Client: My target is a bacterial DUF501 domain-containing protein, or possibly one domain of it.

Its sequence is: MVSEYEMKILAEQLGRLPREVRAIERYCPLGHPQVIRVYPLIGEKPFPTLFWLTCPSLIQQISRLEYQGVIEIVERLVQVDVSFRARYHKDHRTYITERWAELSEDDRRWVEAKGLRLVFMERGIGGVRDWDTVKCLHMHYAHHQARENVIGRWLDDHYAIVECQAKS

My starting nanobody is: QVQLVESGGGLVQAGGSLRLSCAASRSSFSLFILGWYRQAPGKQRELVADINPFGNTKYADSVKGRFTIARDNAKNTAYLQMNSLKPEDTAVYYCNARNPYFPGEELWGQGTQVTVSS

Backbone model:
């Protein structure tokens, strides 16, 4: 359960109060929230994104990489590197499994009754229907910070992405 | 309830300039990507420029060096400065605001006509 104090910090980080936060999955070294897990159904609308970055510094760094063309680079890797693609597809399957398990039994029944099961079963990380494409880096980096993700690991291997840290 | 309002379109001679504005009526767009798209008759809508909350910008190749996107977060406003206009820039220009971190938070303006005469 996220405290009222932590919700205030998240609201400052995001510029608005986030809805359906289930947990803070990672704190930066200074103790600030960095990744949250959210419920993937908000007000009867599917929200297929399970993990979100909240640290303004990480958001800025990842946004810079997106605008430098890094999405196109990693998408090319998915399309030409068989091993990278296999790991990427496994990340989608793992993410989909966890997202489905996050729903309550009542909400799973509701989703099935409304014909929305395929949104939850086929939309990968970042909402992609085609798992050979990459829509954003933010969702992959959030997943990497909370679990394992090949794109997020690749970003850490190729760029100096820095978490907030205590002064030394 | 939240609406995007475009202004600044019109008729201009080739080589001229226009400045488009897009203002939000209510909410802060501080985490939104703000952008301009255009659609010429018989063509698909295409991205012209966008700008993220941190000032990073992206431009279509056809407008690089001629157009500049800017934002003023205090006014919840995006600007598109269009210089050295060409007849092929003639289109309806649409303002867009989207939040990639909160699905369903995408807004479009009604569009403003830009016509460049030769």
């Amino acid at each position: 359960m996220v405290s009222e104090y932590e919700m205030k910090i998240l609201a400052e980080q995001l510029g608005r109060l986030p809805r359906e936060v289930r947990a803070i999955e990672r704190y930066c070294p200074l103790g600030h929230p960095q990744v949250i897990r959210v419920y993937p159904l908000i007000g009867e609308k599917p929200f297929p994104t399970l993990f979100w970055l909240t640290c303004p510094s990480l958001i800025q760094q990842i946004s810079r990489l997106e605008y430098q063309g890094v999405i196109e680079i990693v998408e090319r890797l998915v399309q030409v590197d068989v091993s990278f693609r296999a790991r990427y597809h496994k990340d989608h399957r793992t993410y989909i499994t966890e997202r489905w398990a996050e729903l309550s039994e009542d909400d799973r029944r509701w989703v099935e009754a409304k014909g929305l099961r395929l949104v939850f079963m086929e939309r990968g990380i970042g909402g992609v229907r085609d798992w050979d494409t990459v829509k954003c880096l933010h969702m992959h980096y959030a997943h990497h910070q909370a679990r394992e993700n090949v794109i997020g690991r690749w970003l850490d291997d190729h760029y100096a992405i820095v978490e907030c840290q205590a002064k030394s | 309830q939240v609406q995007l309002v475009e202004s600044g379109g019109g008729l201009v001679q080739a080589g001229g300039s226009l400045r488009l504005s897009c203002a939000a009526s209510r909410s802060s767009f501080s985490l939104f990507i703000l952008g301009w798209y255009r659609q010429a008759p018989g063509k698909q809508r295409e991205l012209v420029a966008d700008i993220n909350p941190f000032g990073n910008t992206k431009y279509a190749d056809s407008v690089k060096g001629r157009f500049t996107i800017a934002r003023d977060n205090a006014k919840n406003t995006a600007y598109l400065q269009m210089n050295s206009l060409k007849p092929e820039d003639t289109a309806v220009y649409y303002c867009n605001a989207r939040n990639p971190y909160f699905p369903g938070e995408e807004l479009w303006g009604q569009g403003t006509q830009v016509t460049v005469s030769s």

What does the site look like?

Consultant: It combines helices, loops and a stretch of strand. Numbering runs sequentially along each chain, without an antibody scheme. In the binder's CDR1 loop, Leu31 touches target Leu14. In CDR2, Asp50, Asn52, Asn56 and Lys58 gather around target Tyr67, while Phe54 rests on a helix. CDR3 meets target Arg16, Trp52, Ile59 and His138. These structures, and the binding verdicts drawn from their interfaces, are all computed rather than measured.

Client: Take that design as the baseline. If we make Phe54Tyr, do we lose affinity?

Consultant: No, predicted affinity is about the same, so the baseline stays. Phe54 lies against target Ile59, Gln60 and Ser63. An added hydroxyl seems tolerated, though the mutant can't be placed reliably.

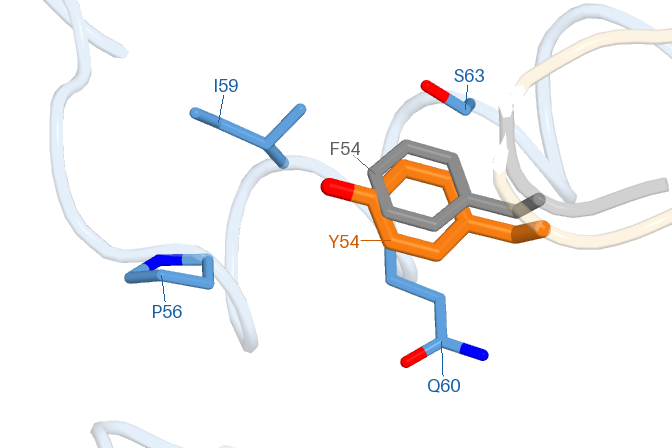
Phe54Tyr, with the old side chain gray, the new one orange, and target Pro56, Ile59, Gln60 and Ser63 blue. Only one of the repeated predictions is pictured each time, with dashes for its possible hydrogen bonds; some don't hold up in repeat predictions, and the text doesn't count them.

Client: What's the likely effect of Phe54His?

Consultant: A loss in binding is predicted. The new contacts are uncertain, but since tyrosine is tolerated, the patch around target Ile59 may prefer a larger, less polar ring than histidine's.

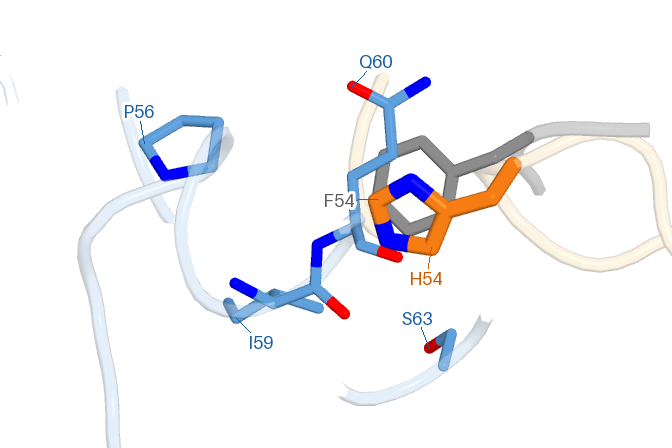
Phe54His beside target Pro56, Ile59, Gln60 and Ser63.

Client: If the binder carried Leu31Gly + Lys58His, would binding get stronger?

Consultant: No, it is predicted to weaken. Glycine removes the side chain touching target Leu14, and histidine replaces the flexible chain along target Tyr67. The mutant's placement is unresolved, and either edit could be responsible.

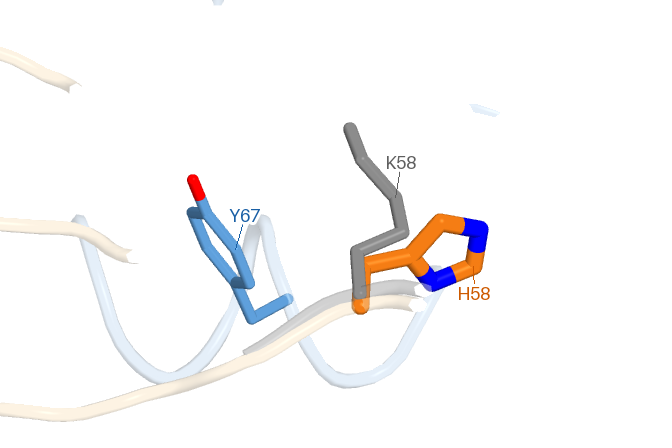
Lys58His, overlaid on the earlier design's pose, beside target Tyr67.

Client: Can you tell me how binding shifts, if at all, with Leu31Ile?

Consultant: The prediction shifts downward. Isoleucine is similarly hydrophobic but branches nearer the backbone, so shape may matter against target Leu14. There is no dependable pose to confirm that.

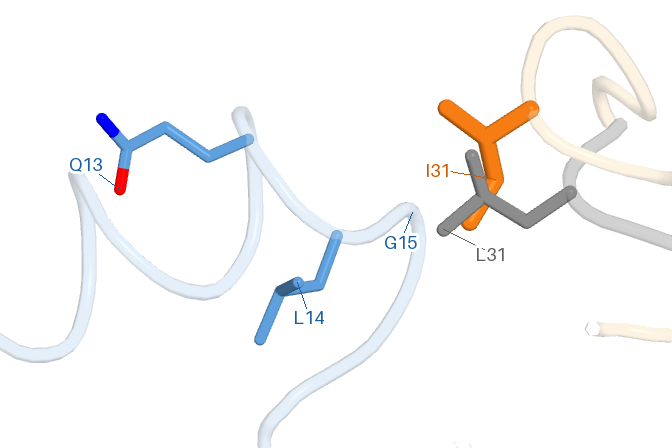
Leu31Ile near target Gln13, Leu14 and Gly15.

Client: Is binding lost with Leu31Phe?

Consultant: Yes, modelled binding declines. The ring's contacts are unclear, but with isoleucine also worse, the surface at target Leu14 seems to favor leucine's particular shape.

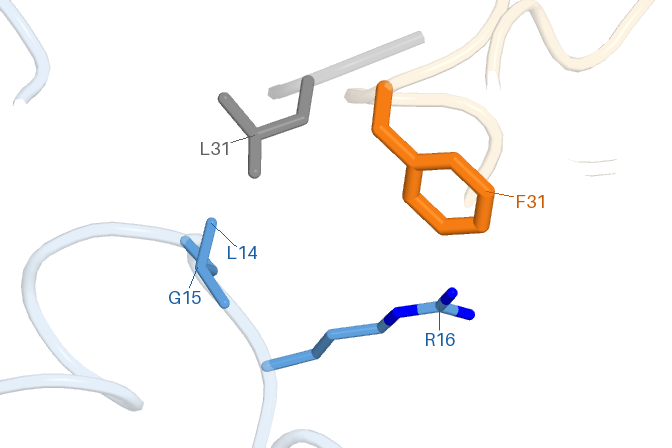
Leu31Phe near target Leu14, Gly15 and Arg16.

Client: If we make Asn52Asp, do we lose affinity?

Consultant: No, computed affinity roughly holds. Both side chains touch target Tyr67, suggesting that their shared size matters more than charge. The baseline keeps Asn52.

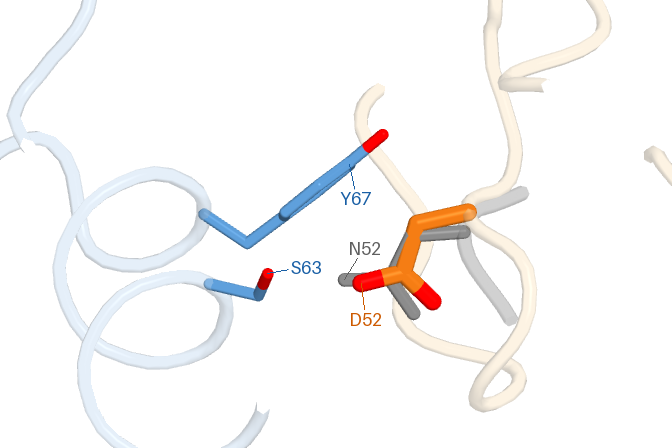
Asn52Asp beside target Ser63 and Tyr67.

Client: What's the likely effect of Asn52Met?

Consultant: Binding is predicted to weaken. The mutant has no trustworthy placement, but a long, nonpolar chain may fit poorly beside target Tyr67, where short, polar asparagine and aspartate both sit.

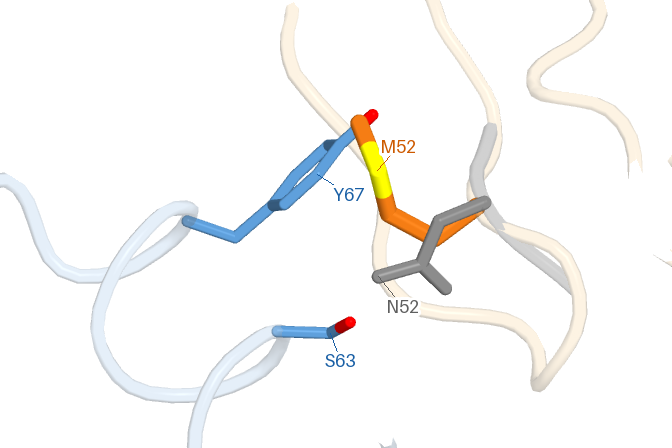
Asn52Met, overlaid on the earlier design's pose, with target Ser63 and Tyr67.

Client: If the binder carried Phe102Leu, would binding get stronger?

Consultant: No, it is expected to weaken. In CDR3, Phe102 leans against target Arg16 and Trp52, both good partners for an aromatic ring. Losing that ring may be the cost, though leucine's position is uncertain.

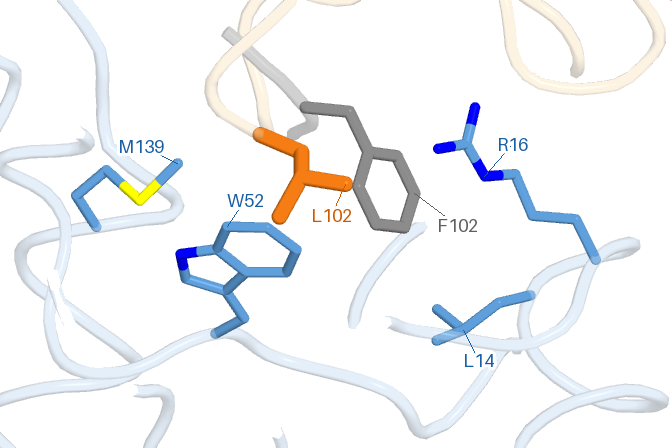
Phe102Leu, overlaid on the earlier design's pose, with target Leu14, Arg16, Trp52 and Met139.

Client: How does binding shift, if at all, with Tyr101Gln?

Consultant: It shifts sharply upward in the prediction, and this mutant becomes the baseline. Tyr101 touches target Ile59 and His138, hydrogen bonding to the latter. Glutamine still touches His138 but hydrogen bonds to the backbone of target Leu53. Its slim, flexible amide probably suits that strand, where the backbone offers a well-fixed polar partner.

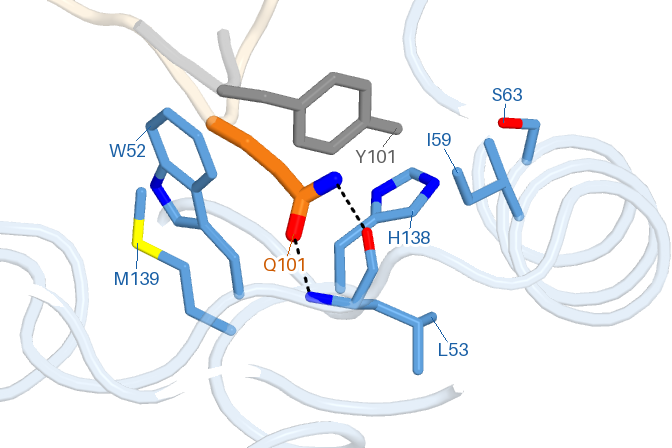
Tyr101Gln among target Trp52, Leu53, Ile59, Ser63, His138 and Met139.

Client: Is binding lost with Phe102Leu on this baseline?

Consultant: No, a large gain is predicted, and the edit is carried forward. Leucine keeps the contact with target Trp52 and trades Arg16 for Phe47, giving it two aromatic neighbors. Binder Gln101 adds a contact with Trp52 and a hydrogen bond from its own backbone to target Thr49, while binder Pro100 reaches target His138. The same edit hurts beside Tyr101, so glutamine may let the loop settle where leucine fits.

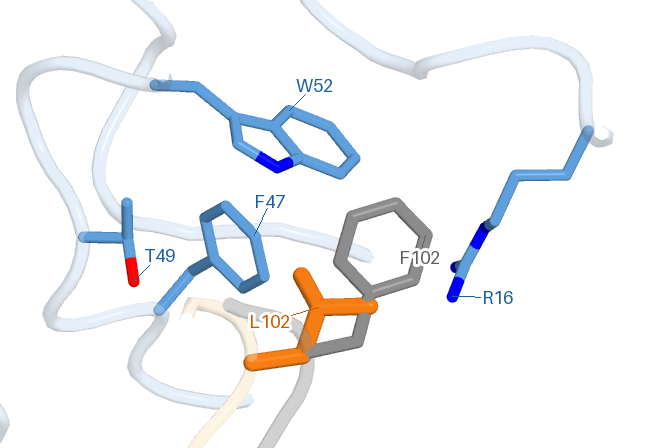
Phe102Leu among target Arg16, Phe47, Thr49 and Trp52.

Client: If we make Ile51Gly + Gly104Leu, do we lose affinity?

Consultant: No, we gain predicted affinity, and both edits join the baseline. Binder position 51 only grazes target Tyr67, before and after. Gly104 has no stable contact, whereas leucine reaches target Pro46, Pro48 and Arg123, and binder Pro103 now meets target Gly126 and Gly127. Covering the target's nonpolar proline rings plausibly helps, but neither edit is tested alone.

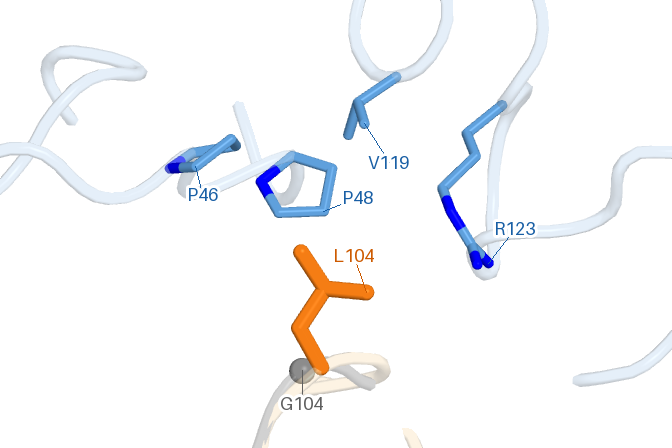
Gly104Leu with target Pro46, Pro48, Val119 and Arg123.

Client: What's the likely effect of Gln101Val?

Consultant: A large loss in binding is expected. In the baseline, Gln101 nestles among target Trp52, Leu53, His138 and Met139, with hydrogen bonds to Thr49 and Leu53. Valine touches only Ile59 and His138 and makes neither bond. Its neighbors gain some contacts and lose others, apparently without making up for the missing amide.

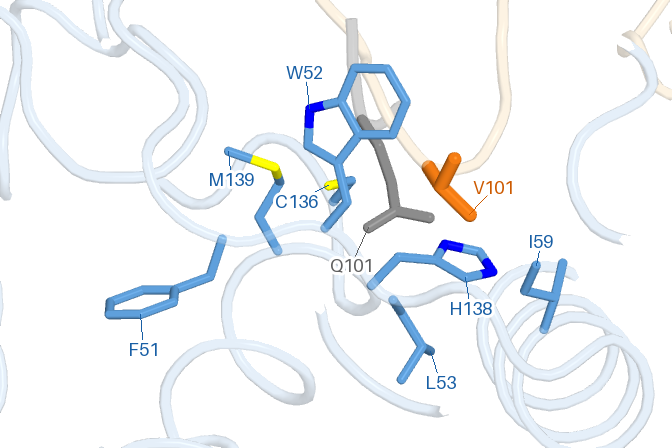
Gln101Val among target Phe51, Trp52, Leu53, Ile59, Cys136, His138 and Met139.

Client: If the binder carried Gln101Val + Leu102Tyr, would binding get stronger?

Consultant: No, it is predicted to weaken greatly. Tyrosine keeps leucine's partners, target Phe47 and Trp52, but valine touches only Ile59, and binder Pro103 leaves the target's glycine pair. Valine alone is already very costly, so all we learn about tyrosine is that it offers no rescue.

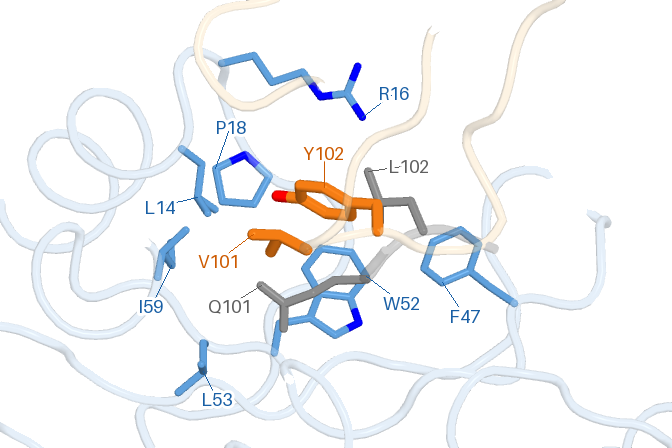
Gln101Val + Leu102Tyr with target Leu14, Arg16, Pro18, Phe47, Trp52, Leu53 and Ile59.

Client: Can you tell me how binding shifts, if at all, with Gln101Ile?

Consultant: Computed binding drops steeply. Isoleucine reaches target Trp52 and Ile59, but both of glutamine's hydrogen bonds disappear. As with valine, a branched hydrocarbon seems a poor substitute for an amide that can reach the backbone of target Leu53.

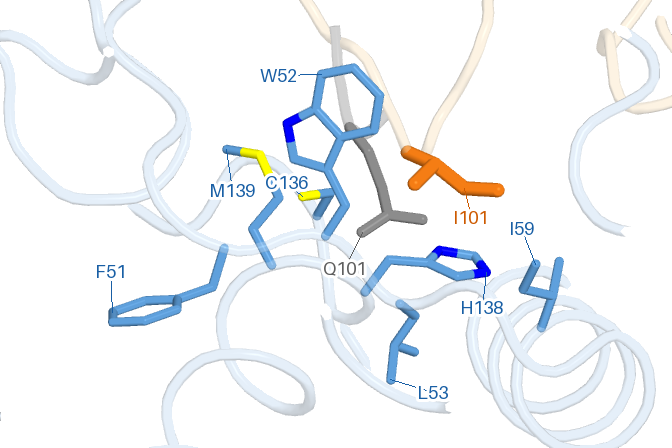
Gln101Ile among target Phe51, Trp52, Leu53, Ile59, Cys136, His138 and Met139.

Client: Is binding lost with Ser28His?

Consultant: No, it is expected to stay about level, and the baseline keeps serine. Either residue merely brushes target Gly15, so this CDR1 position probably contributes little.

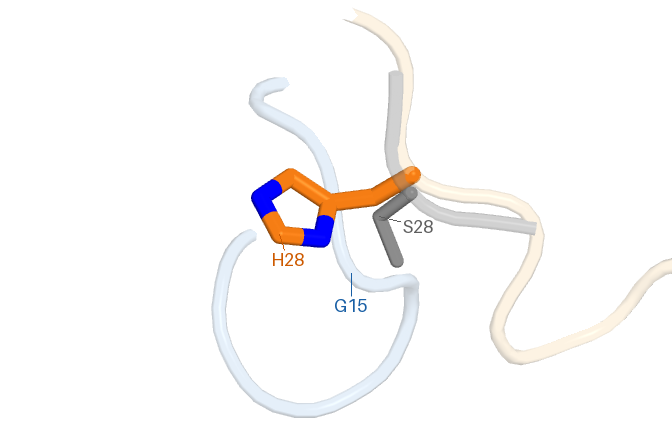
Ser28His near target Gly15.

Client: If we make Leu31Phe + Leu104Val, do we lose affinity?

Consultant: Yes, predicted affinity falls a long way. The baseline's Leu31 touches target Leu14 and Ile59, and phenylalanine keeps only Leu14. Valine seems too short for target Pro46, Pro48 and Arg123, holding none of them steadily. Leu31Phe alone hurts the starting design, so both edits may contribute.

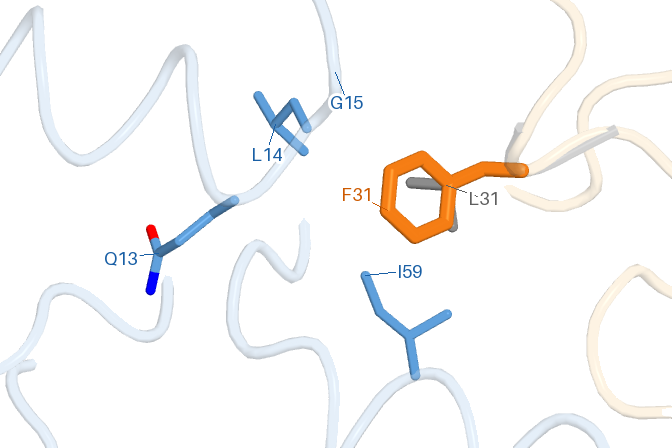
Leu31Phe with target Gln13, Leu14, Gly15 and Ile59.

Client: What's the likely effect of Leu31Ser + Pro100Tyr?

Consultant: A loss in predicted binding. Small, polar serine gives up target Leu14 and Ile59. Tyrosine trades proline's contact with target Cys136 for Ile59, keeps His138, and hydrogen bonds to it through its own backbone. Meanwhile, binder Gln101 loses its bond to target Thr49, and binder Leu104 leaves target Pro46. Lost hydrophobic contact and a disturbed CDR3 could each matter.

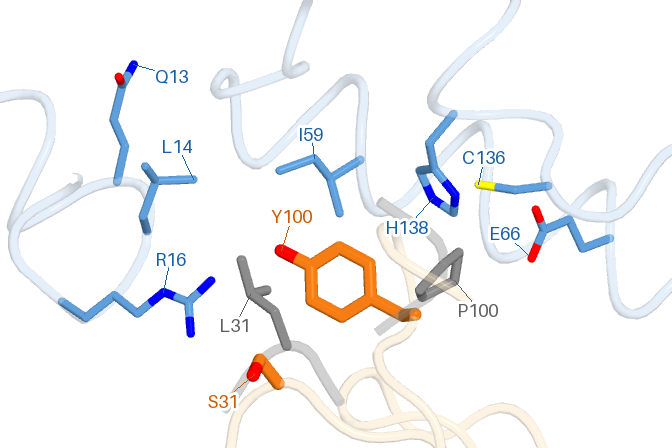
Leu31Ser + Pro100Tyr with target Gln13, Leu14, Arg16, Ile59, Glu66, Cys136 and His138.

Client: Which design comes out best overall?

Consultant: The one carrying Ile51Gly + Tyr101Gln + Phe102Leu + Gly104Leu. It is predicted to bind far better than the start, and its interface is modelled with confidence.

Its sequence is: QVQLVESGGGLVQAGGSLRLSCAASRSSFSLFILGWYRQAPGKQRELVADGNPFGNTKYADSVKGRFTIARDNAKNTAYLQMNSLKPEDTAVYYCNARNPQLPLEELWGQGTQVTVSS

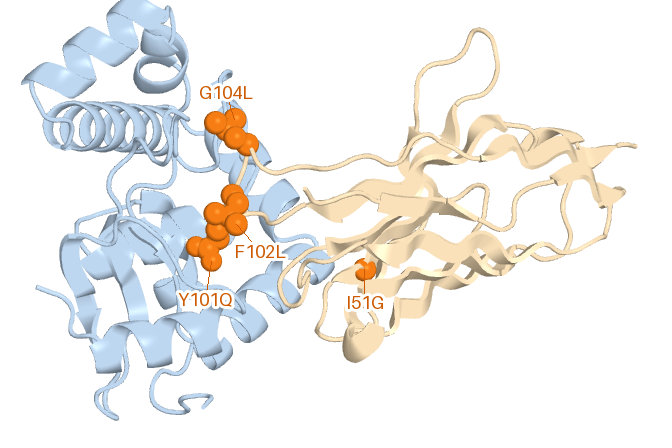
The final complex, with the target pale blue, the binder pale orange, and side chains that differ from the start as orange spheres.

Client: So what does this target want from a binder?

Consultant: The predictions favor a CDR3 built around Gln101, whose amide bonds to the backbone of target Leu53. They favor leucine at 102 against target Phe47 and Trp52, with Gln101 rather than Tyr101 beside it. Binder Leu104 covers target Pro46, Pro48 and Arg123, though its benefit is seen only together with Gly51. Binder Pro100 and Pro103 add close contacts, and Glu105 forms a salt bridge with target Arg16.

Outside CDR3, they favor leucine at 31 against target Leu14 and Ile59, phenylalanine or tyrosine at 54, and a short polar residue at 52. That residue joins binder Asn56, Lys58 and the hydrogen-bonding Asp50 around target Tyr67.

They argue against valine or isoleucine at 101, isoleucine or phenylalanine at 31, histidine at 54 and methionine at 52. Shrinking the binder's Leu31 or Leu104 also looks unfavorable, though that evidence comes only from paired edits.